# Side-chain recognition between a minibinder and sigma-24

The target was RNA polymerase subunit sigma-24 from Intrasporangiaceae.

Target sequence: MLEQVTRNDRDAFGALYDRHVGAVFAHCARQLGTIQDADDLTAIVFLEAWRSRYRIRAVNGSVLPWLLVTATNVARNYRRSARRYRAALARIPAPRASPDHAEDVAAAATFEQTGRALAQALSDLRPMDRQVVSLCLIAELSYAEAAQALGISHAAVRSRLMRSRESVKAALLEAGITSSQEGPPS

Starting minibinder: GDDDDEERRRERRIARFLYRFYRRLERRFERRLRRAREEGDEEAEENAEFILLILRIIIQEYYELLRRL

Predicted complex (target, then binder):
Amino acid sequence: MLEQVTRNDRDAFGALYDRHVGAVFAHCARQLGTIQDADDLTAIVFLEAWRSRYRIRAVNGSVLPWLLVTATNVARNYRRSARRYRAALARIPAPRASPDHAEDVAAAATFEQTGRALAQALSDLRPMDRQVVSLCLIAELSYAEAAQALGISHAAVRSRLMRSRESVKAALLEAGITSSQEGPPS
Amino acid sequence: GDDDDEERRRERRIARFLYRFYRRLERRFERRLRRAREEGDEEAEENAEFILLILRIIIQEYYELLRRL
Repeated sequence: MLEQVTRNDRDAFGALYDRHVGAVFAHCARQLGTIQDADDLTAIVFLEAWRSRYRIRAVNGSVLPWLLVTATNVARNYRRSARRYRAALARIPAPRASPDHAEDVAAAATFEQTGRALAQALSDLRPMDRQVVSLCLIAELSYAEAAQALGISHAAVRSRLMRSRESVKAALLEAGITSSQEGPPS
Repeated sequence: GDDDDEERRRERRIARFLYRFYRRLERRFERRLRRAREEGDEEAEENAEFILLILRIIIQEYYELLRRL
């Protein structure tokens, strides 16, 4: 009984994993802002997919939208736990920063600031807005497909994408991300 | 040590995969942008421009990571 179910399910699940692990990993790395913990999140997503395998709903013949929604939810929980952990560590005195190599540090800080500003801007979106952006970007879904994946109307998808576009553009402009030599905005 | 070298090699391999992954998406959205402009579809144009803005920042992030590794 258990062996028969697990053998056929494992083969089909293995194919699903092979097909989607790259996109799920890429999505997880963006949700965390780093590649170091993305393996752990990716594993959690596929464990949840295995646990829920009889409830997964495909969108346009693909389970990728379900996997990306799941990854976003798991990443939110992971970030919340990590935030509490970092708050506890912040009570430990930080080492003094060393000066110098300022030009190399400044260039690295500018690039890192750009990536950090994008990560922050996406993180500041409401959860559903972030889901819409991720599905359209990573899974390249149409508005209708994203609406089906998220259980909201087509008009709501369009409205959320418009709002997200304005919010992210404003946040990047505030951080000086246009790579302009004009200096930071006020 | 040897563990640090293995970790750096792993990170370089992953960063290369992510760079290529996002470059592939960029090419697809550049095609969508050209089509949207040819058809006069302003909404599709604005959406493609927004996604390309995001993709190009991400691509640059992984490009710089590759150079460091």

All structures and binding outcomes described here were computed rather than measured.

## 1. Positions 18 and 64

Should the binder's L be changed to N at position 18 and E to M at position 64, the prediction ran, recognition of the target would deteriorate sharply. In the first helix, L18 had rested against target F25 and A26, whereas N18 only grazed A26. In the second, M64 retained the contact with target F111. Loss of nonpolar packing at 18 was the likelier cause, although the substitutions were not separated.

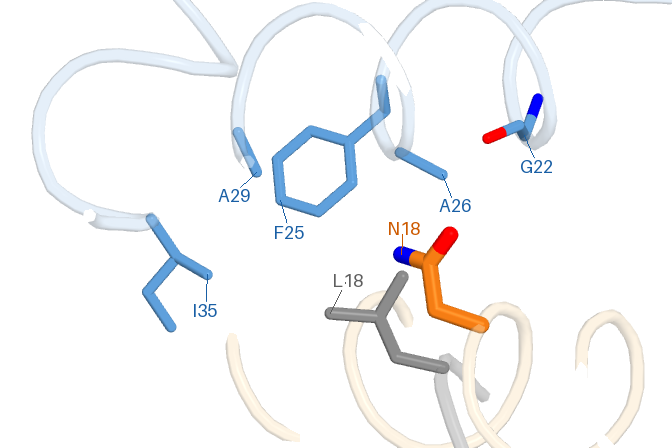
L to N at position 18 near target F25, A26 and I35, with the old side chain gray, the new one orange and target residues blue. Here and below, any dashes link polar atoms that lie close in one sampled model; the text goes by what most predictions agree on, which may be fewer bonds.

## 2. Position 14

The predicted outcome of I to K at position 14 for engagement of the target was a large loss. I14 had lain against target F25 and I35, and the mutant could not be placed reliably. A charged amine was presumably ill suited to this hydrophobic patch.

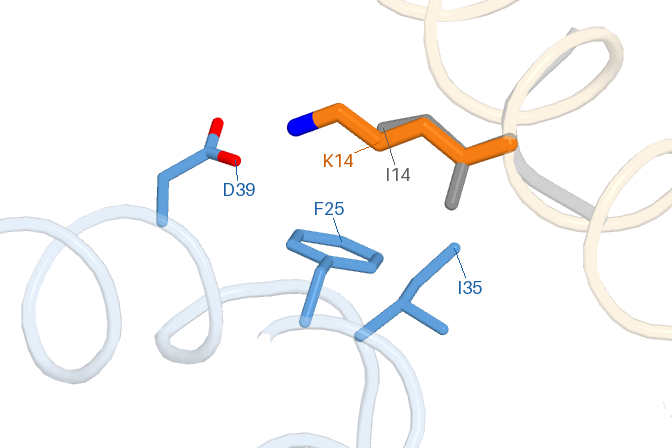
Overlay of I to K at position 14, with target F25, I35 and D39.

## 3. Positions 11 and 46

Relative to the parent sequence, a mutant with E to L at position 11 and E to A at position 46 was predicted to bind better, and both substitutions were carried forward. E11 had touched target I35 and hydrogen-bonded to Q36, while E46 had formed a salt bridge with target R165. L11 merely brushed target I35 and I92, and A46 brushed R165, although binder L25 gained contact with target I138. These contacts did not readily explain the gain, and neither substitution could be credited alone.

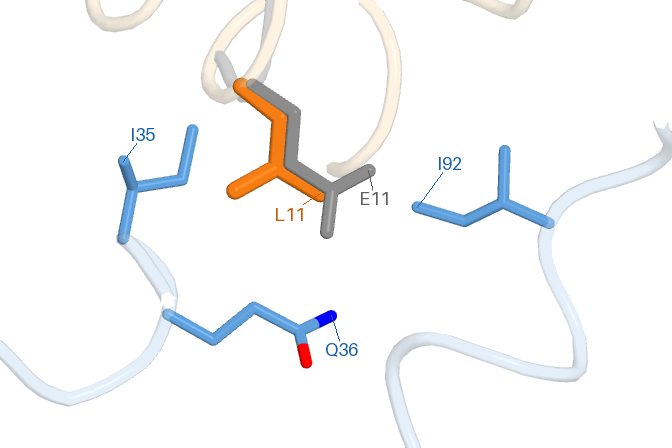
Overlay of E to L at position 11, with target I35, Q36 and I92.

## 4. Positions 43 and 67

With E to T at position 43 and R to N at position 67, recognition was expected to deteriorate severely. Binder E43 had lain against target Y143 and paired with R158, and binder R67 had paired with target D104. The mutant had no dependable binding mode. Neutral replacements could sustain neither salt bridge, but which mattered more remained unresolved.

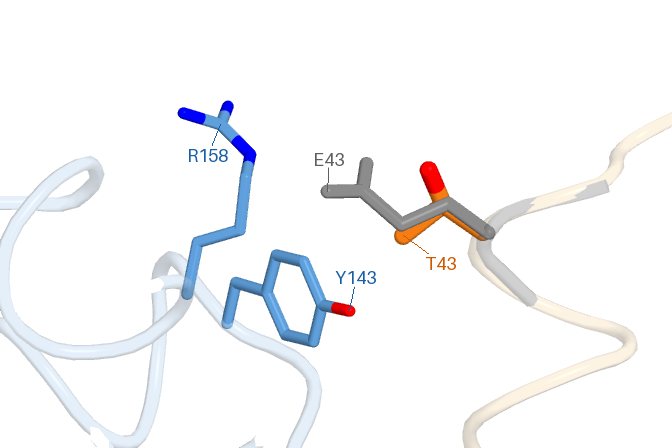
Overlay of E to T at position 43, with target Y143 and R158.

## 5. Position 60

The computed outcome of Q to R at position 60 was essentially no change, and the parent sequence was kept. Both side chains lay against target F111, suggesting that a stretch of methylene groups served there whether its tip was neutral or positive.

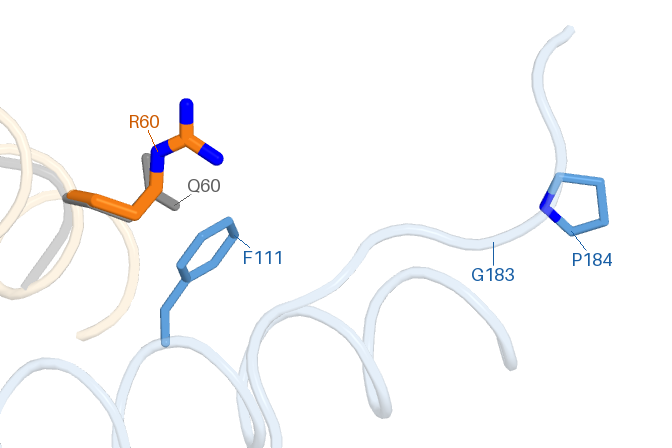
Q to R at position 60, with target F111, G183 and P184.

## 6. Position 21

Compared with the parent sequence, F to H at position 21 was predicted to bind far worse. F21 had covered target A23, A26 and I138, and no convincing complex emerged for the mutant. The smaller, more polar imidazole was probably a poor partner for these aliphatic residues.

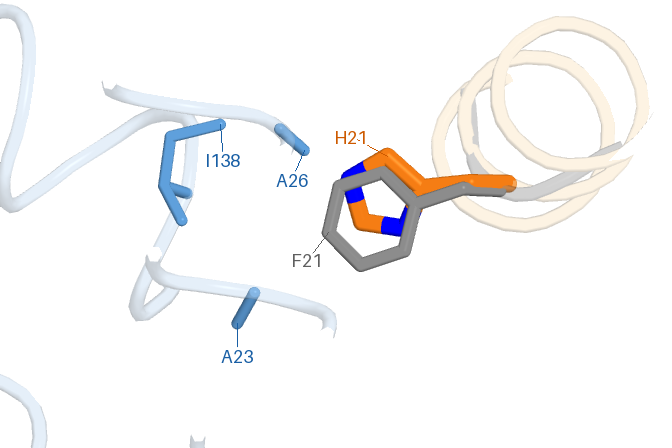
Overlay of F to H at position 21, with target A23, A26 and I138.

## 7. Position 63

Were Y changed to R at position 63, the model indicated, recognition would deteriorate. Y63 had leaned on target P184, whereas R63 found no lasting partner, and binder E43 lost its packing against target R158. Aromatic rings stack well on proline, which may have accounted for the difference.

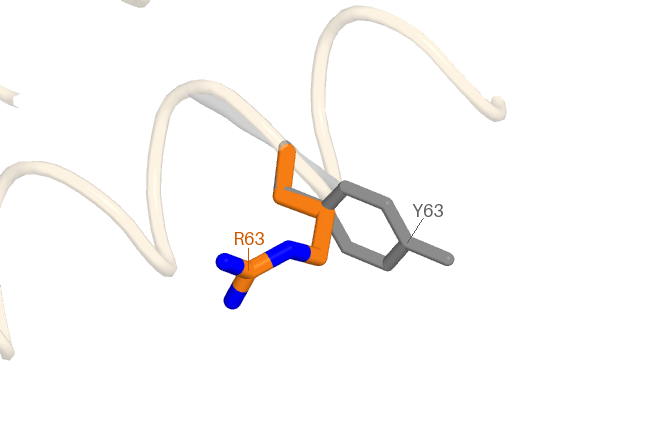
Overlay of Y to R at position 63, with no target residue near enough to be drawn.

## 8. Position 22

The modelled outcome of Y to W at position 22 was a loss of engagement. W22 preserved the contacts with target A26 and I138, but not the tyrosine's hydrogen bond to the A26 backbone. Binder F21 and L25 also lost contact with target I138. The indole apparently could not replace the hydroxyl, and its bulk may have displaced its neighbors.

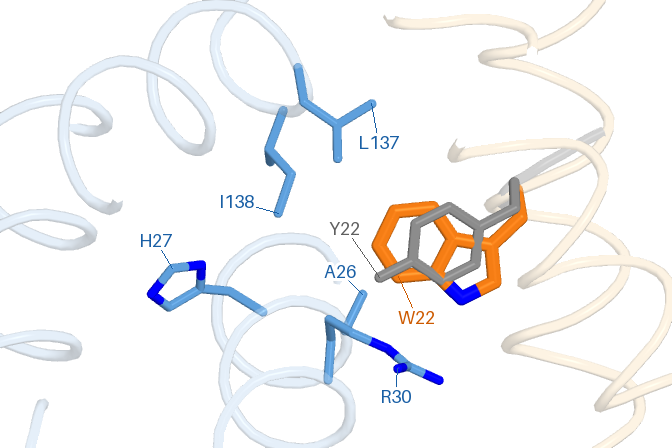
Y to W at position 22, with target A26, H27, R30, L137 and I138.

## 9. Position 65

Relative to the parent sequence, L to R at position 65 was predicted to bind about equally well, and it was not adopted. Either side chain only skimmed target I35. This peripheral position probably left enough room for a charge to remain solvated.

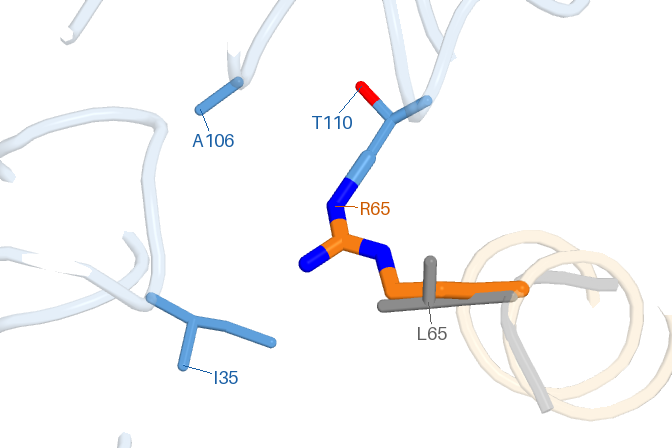
L to R at position 65, with target I35, A106 and T110.

## 10. Positions 50 and 62

Should F be changed to M at position 50 and Y to L at position 62, recognition was forecast to deteriorate greatly. F50 had rested against target R165 and V168, while Y62 had only grazed target A29 and I35. The mutant's placement was uncertain. The closer involvement of F50 made its ring the more plausible loss, though the pairing left this unproven.

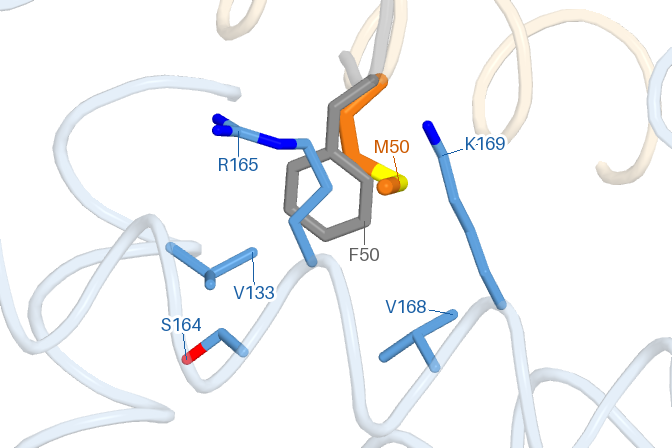
Overlay of F to M at position 50, with target V133, S164, R165, V168 and K169.

## 11. Position 29

The predicted outcome of F to W at position 29 was improved engagement, and this mutant became the parent sequence. F29 had contacted target E140. W29 kept that contact, reached target L137 and hydrogen-bonded to its backbone. The indole offers a broader surface and an NH donor that phenylalanine lacks, which probably outweighed the contacts that binder F21 and Y22 lost with target I138.

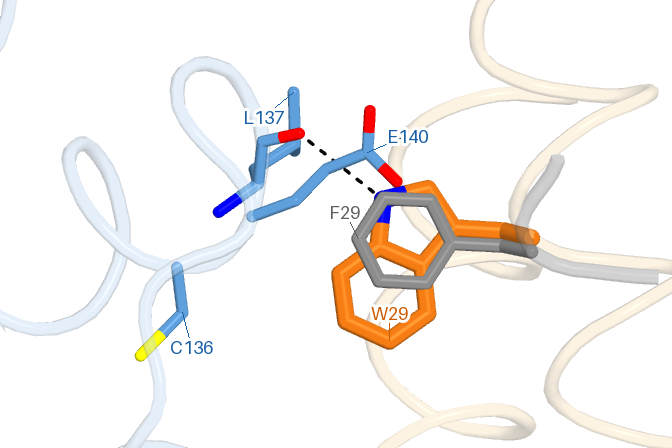
F to W at position 29, with target C136, L137 and E140.

## 12. Position 60

Against the parent sequence now carrying W29, Q to R at position 60 was expected to bind about the same. Arginine again took over the contact with target F111 without evident benefit, and Q60 was retained.

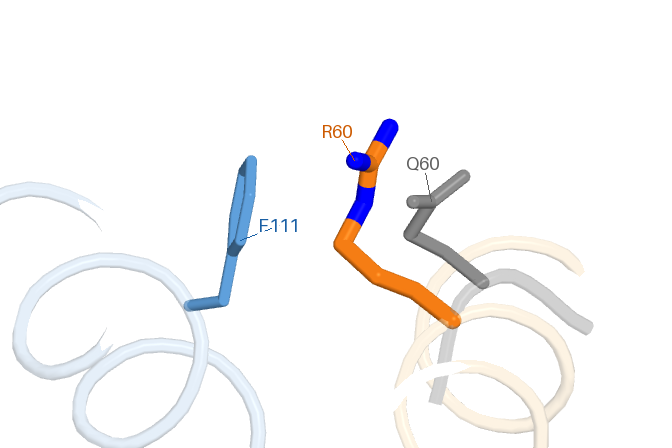
Q to R at position 60, with target F111.

## 13. Position 25

If L were changed to Q at position 25, the calculations indicated, recognition would deteriorate markedly. L25 had lightly touched target L137, I138 and E140, whereas Q25 brushed only E140. Binder F21 and Y22 also lost contact with target A23 and R30, respectively. Light as its contacts were, the leucine may have completed a hydrophobic cluster that a polar amide disturbed.

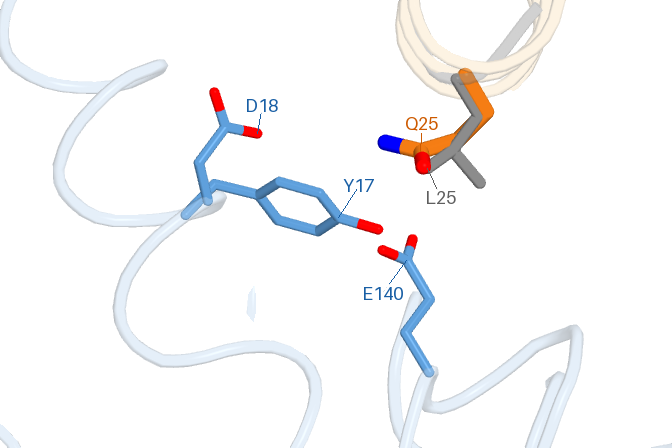
Overlay of L to Q at position 25, with target Y17, D18 and E140.

## 14. Position 51

The computed outcome of I to F at position 51 was an improvement in engagement, and the substitution joined the parent sequence. I51 had met target L137, while F51 extended to C136 and L161 as well. Its binder neighbor F50 gave up contact with target L161 and S164. The larger ring seemed to fill this nonpolar recess more completely.

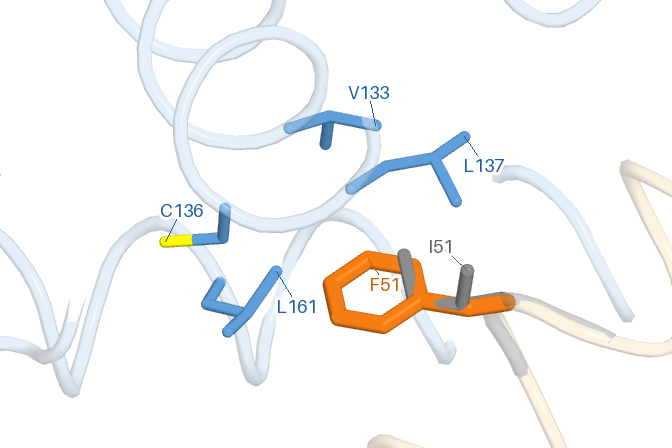
I to F at position 51, with target V133, C136, L137 and L161.

## 15. Position 25

Relative to the parent sequence, L to V at position 25 was predicted to bind similarly, so leucine stayed. L25 had rested against target E140, whereas V25 just reached L137, and binder F21 regained contact with target I138. Set beside the glutamine mutant, this suggested that nonpolar character mattered more here than length.

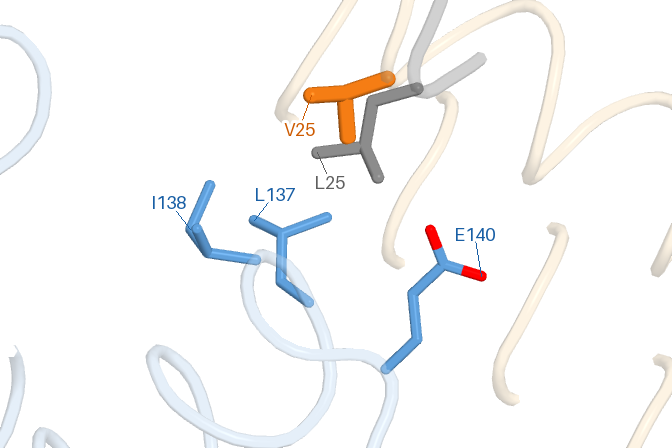
L to V at position 25, with target L137, I138 and E140.

## 16. Positions 21 and 50

With F to S at position 21 and F to H at position 50, recognition was predicted to deteriorate steeply. S21 did not maintain the contacts with target A23 and A26. H50 kept target R165 and V168 and hydrogen-bonded to S164, but lost V133, and the binder shifted on the target. The earlier histidine mutant at 21 suggested that losing F21 could suffice, so the effect of H50 remained uncertain.

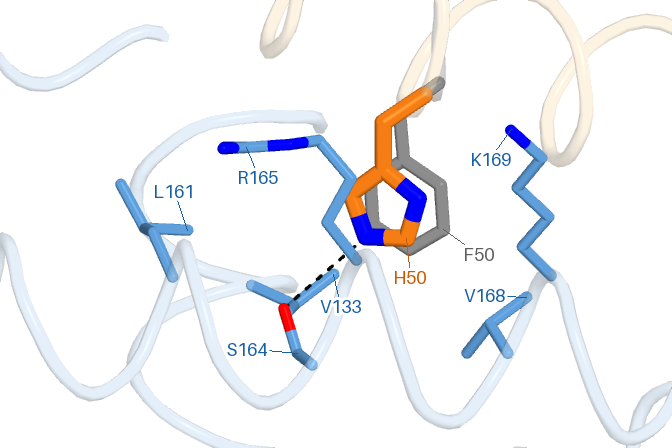
F to H at position 50, with target V133, L161, S164, R165, V168 and K169.

## 17. Position 51

The expected outcome of F to L at position 51 was a loss of engagement. L51 still touched target C136 and L137 but fell short of L161, which binder F50 contacted instead. Binder Y22 and Y62 both lost contact with target R30. Like isoleucine, leucine appeared too small to fill the recess.

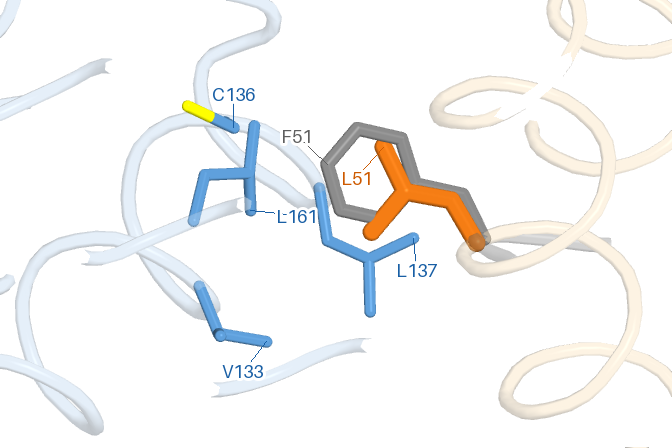
F to L at position 51, with target V133, C136, L137 and L161.

## 18. Position 51

Compared with the parent sequence, F to G at position 51 was predicted to bind far worse. Lacking a side chain, G51 lost target C136 and L161 and scarcely met L137, with which binder L55 also lost contact. Glycine probably left a cavity and may have destabilized the helix as well.

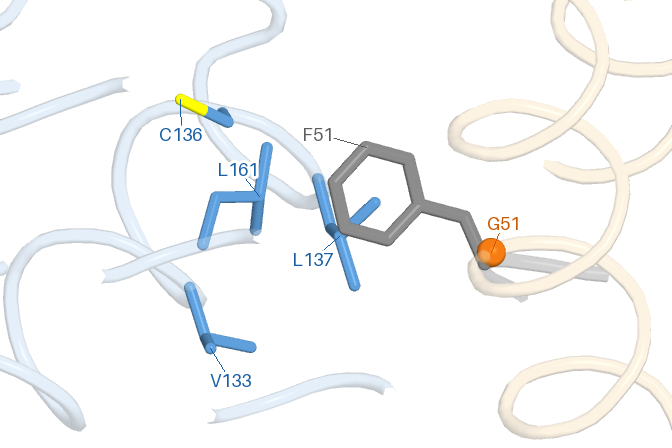
F to G at position 51, with target V133, C136, L137 and L161.

## What the predictions favored

The best design was mutant 14, which combined E to L at position 11, F to W at position 29, E to A at position 46 and I to F at position 51. Its interface was modelled with confidence, and its predicted binding was far better than that of the starting design.

Final sequence: GDDDDEERRRLRRIARFLYRFYRRLERRWERRLRRAREEGDEEAEANAEFFLLILRIIIQEYYELLRRL

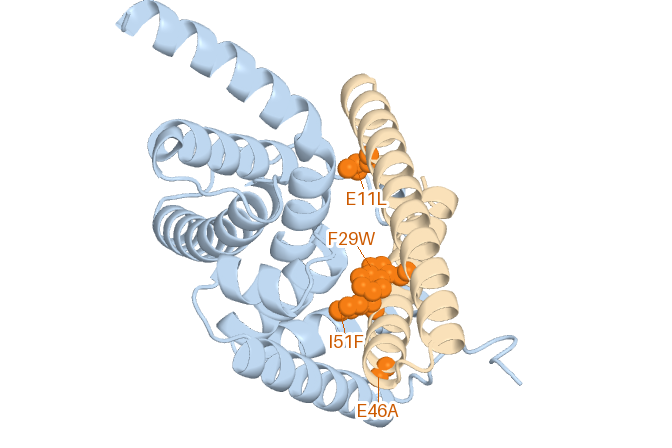
The final complex, with the target pale blue, the binder pale orange and the side chains that differ from the start as orange spheres.

Along the binder's first helix, the predictions favored hydrophobic side chains facing target A23, F25, A26 and I35: isoleucine at 14, phenylalanine at 21 and, less certainly, leucine at 18. Position 25 accepted leucine or valine. Tyrosine at 22 and tryptophan at 29 each combined packing with a hydrogen bond to the target backbone, at A26 and L137 respectively.

Along the second helix, they favored phenylalanine at 51, against target C136, L137 and L161, and tyrosine over arginine at 63. The cases for binder F50 and for the salt bridges of E43 and R67 rested on double mutants, as did the preference for L11 and A46. Binder positions 60 and 65 tolerated arginine.

The changes to avoid, by these predictions, were polar or charged side chains on the hydrophobic face of the first helix, a smaller residue at 51, and added bulk that cost a hydrogen bond, as at 22.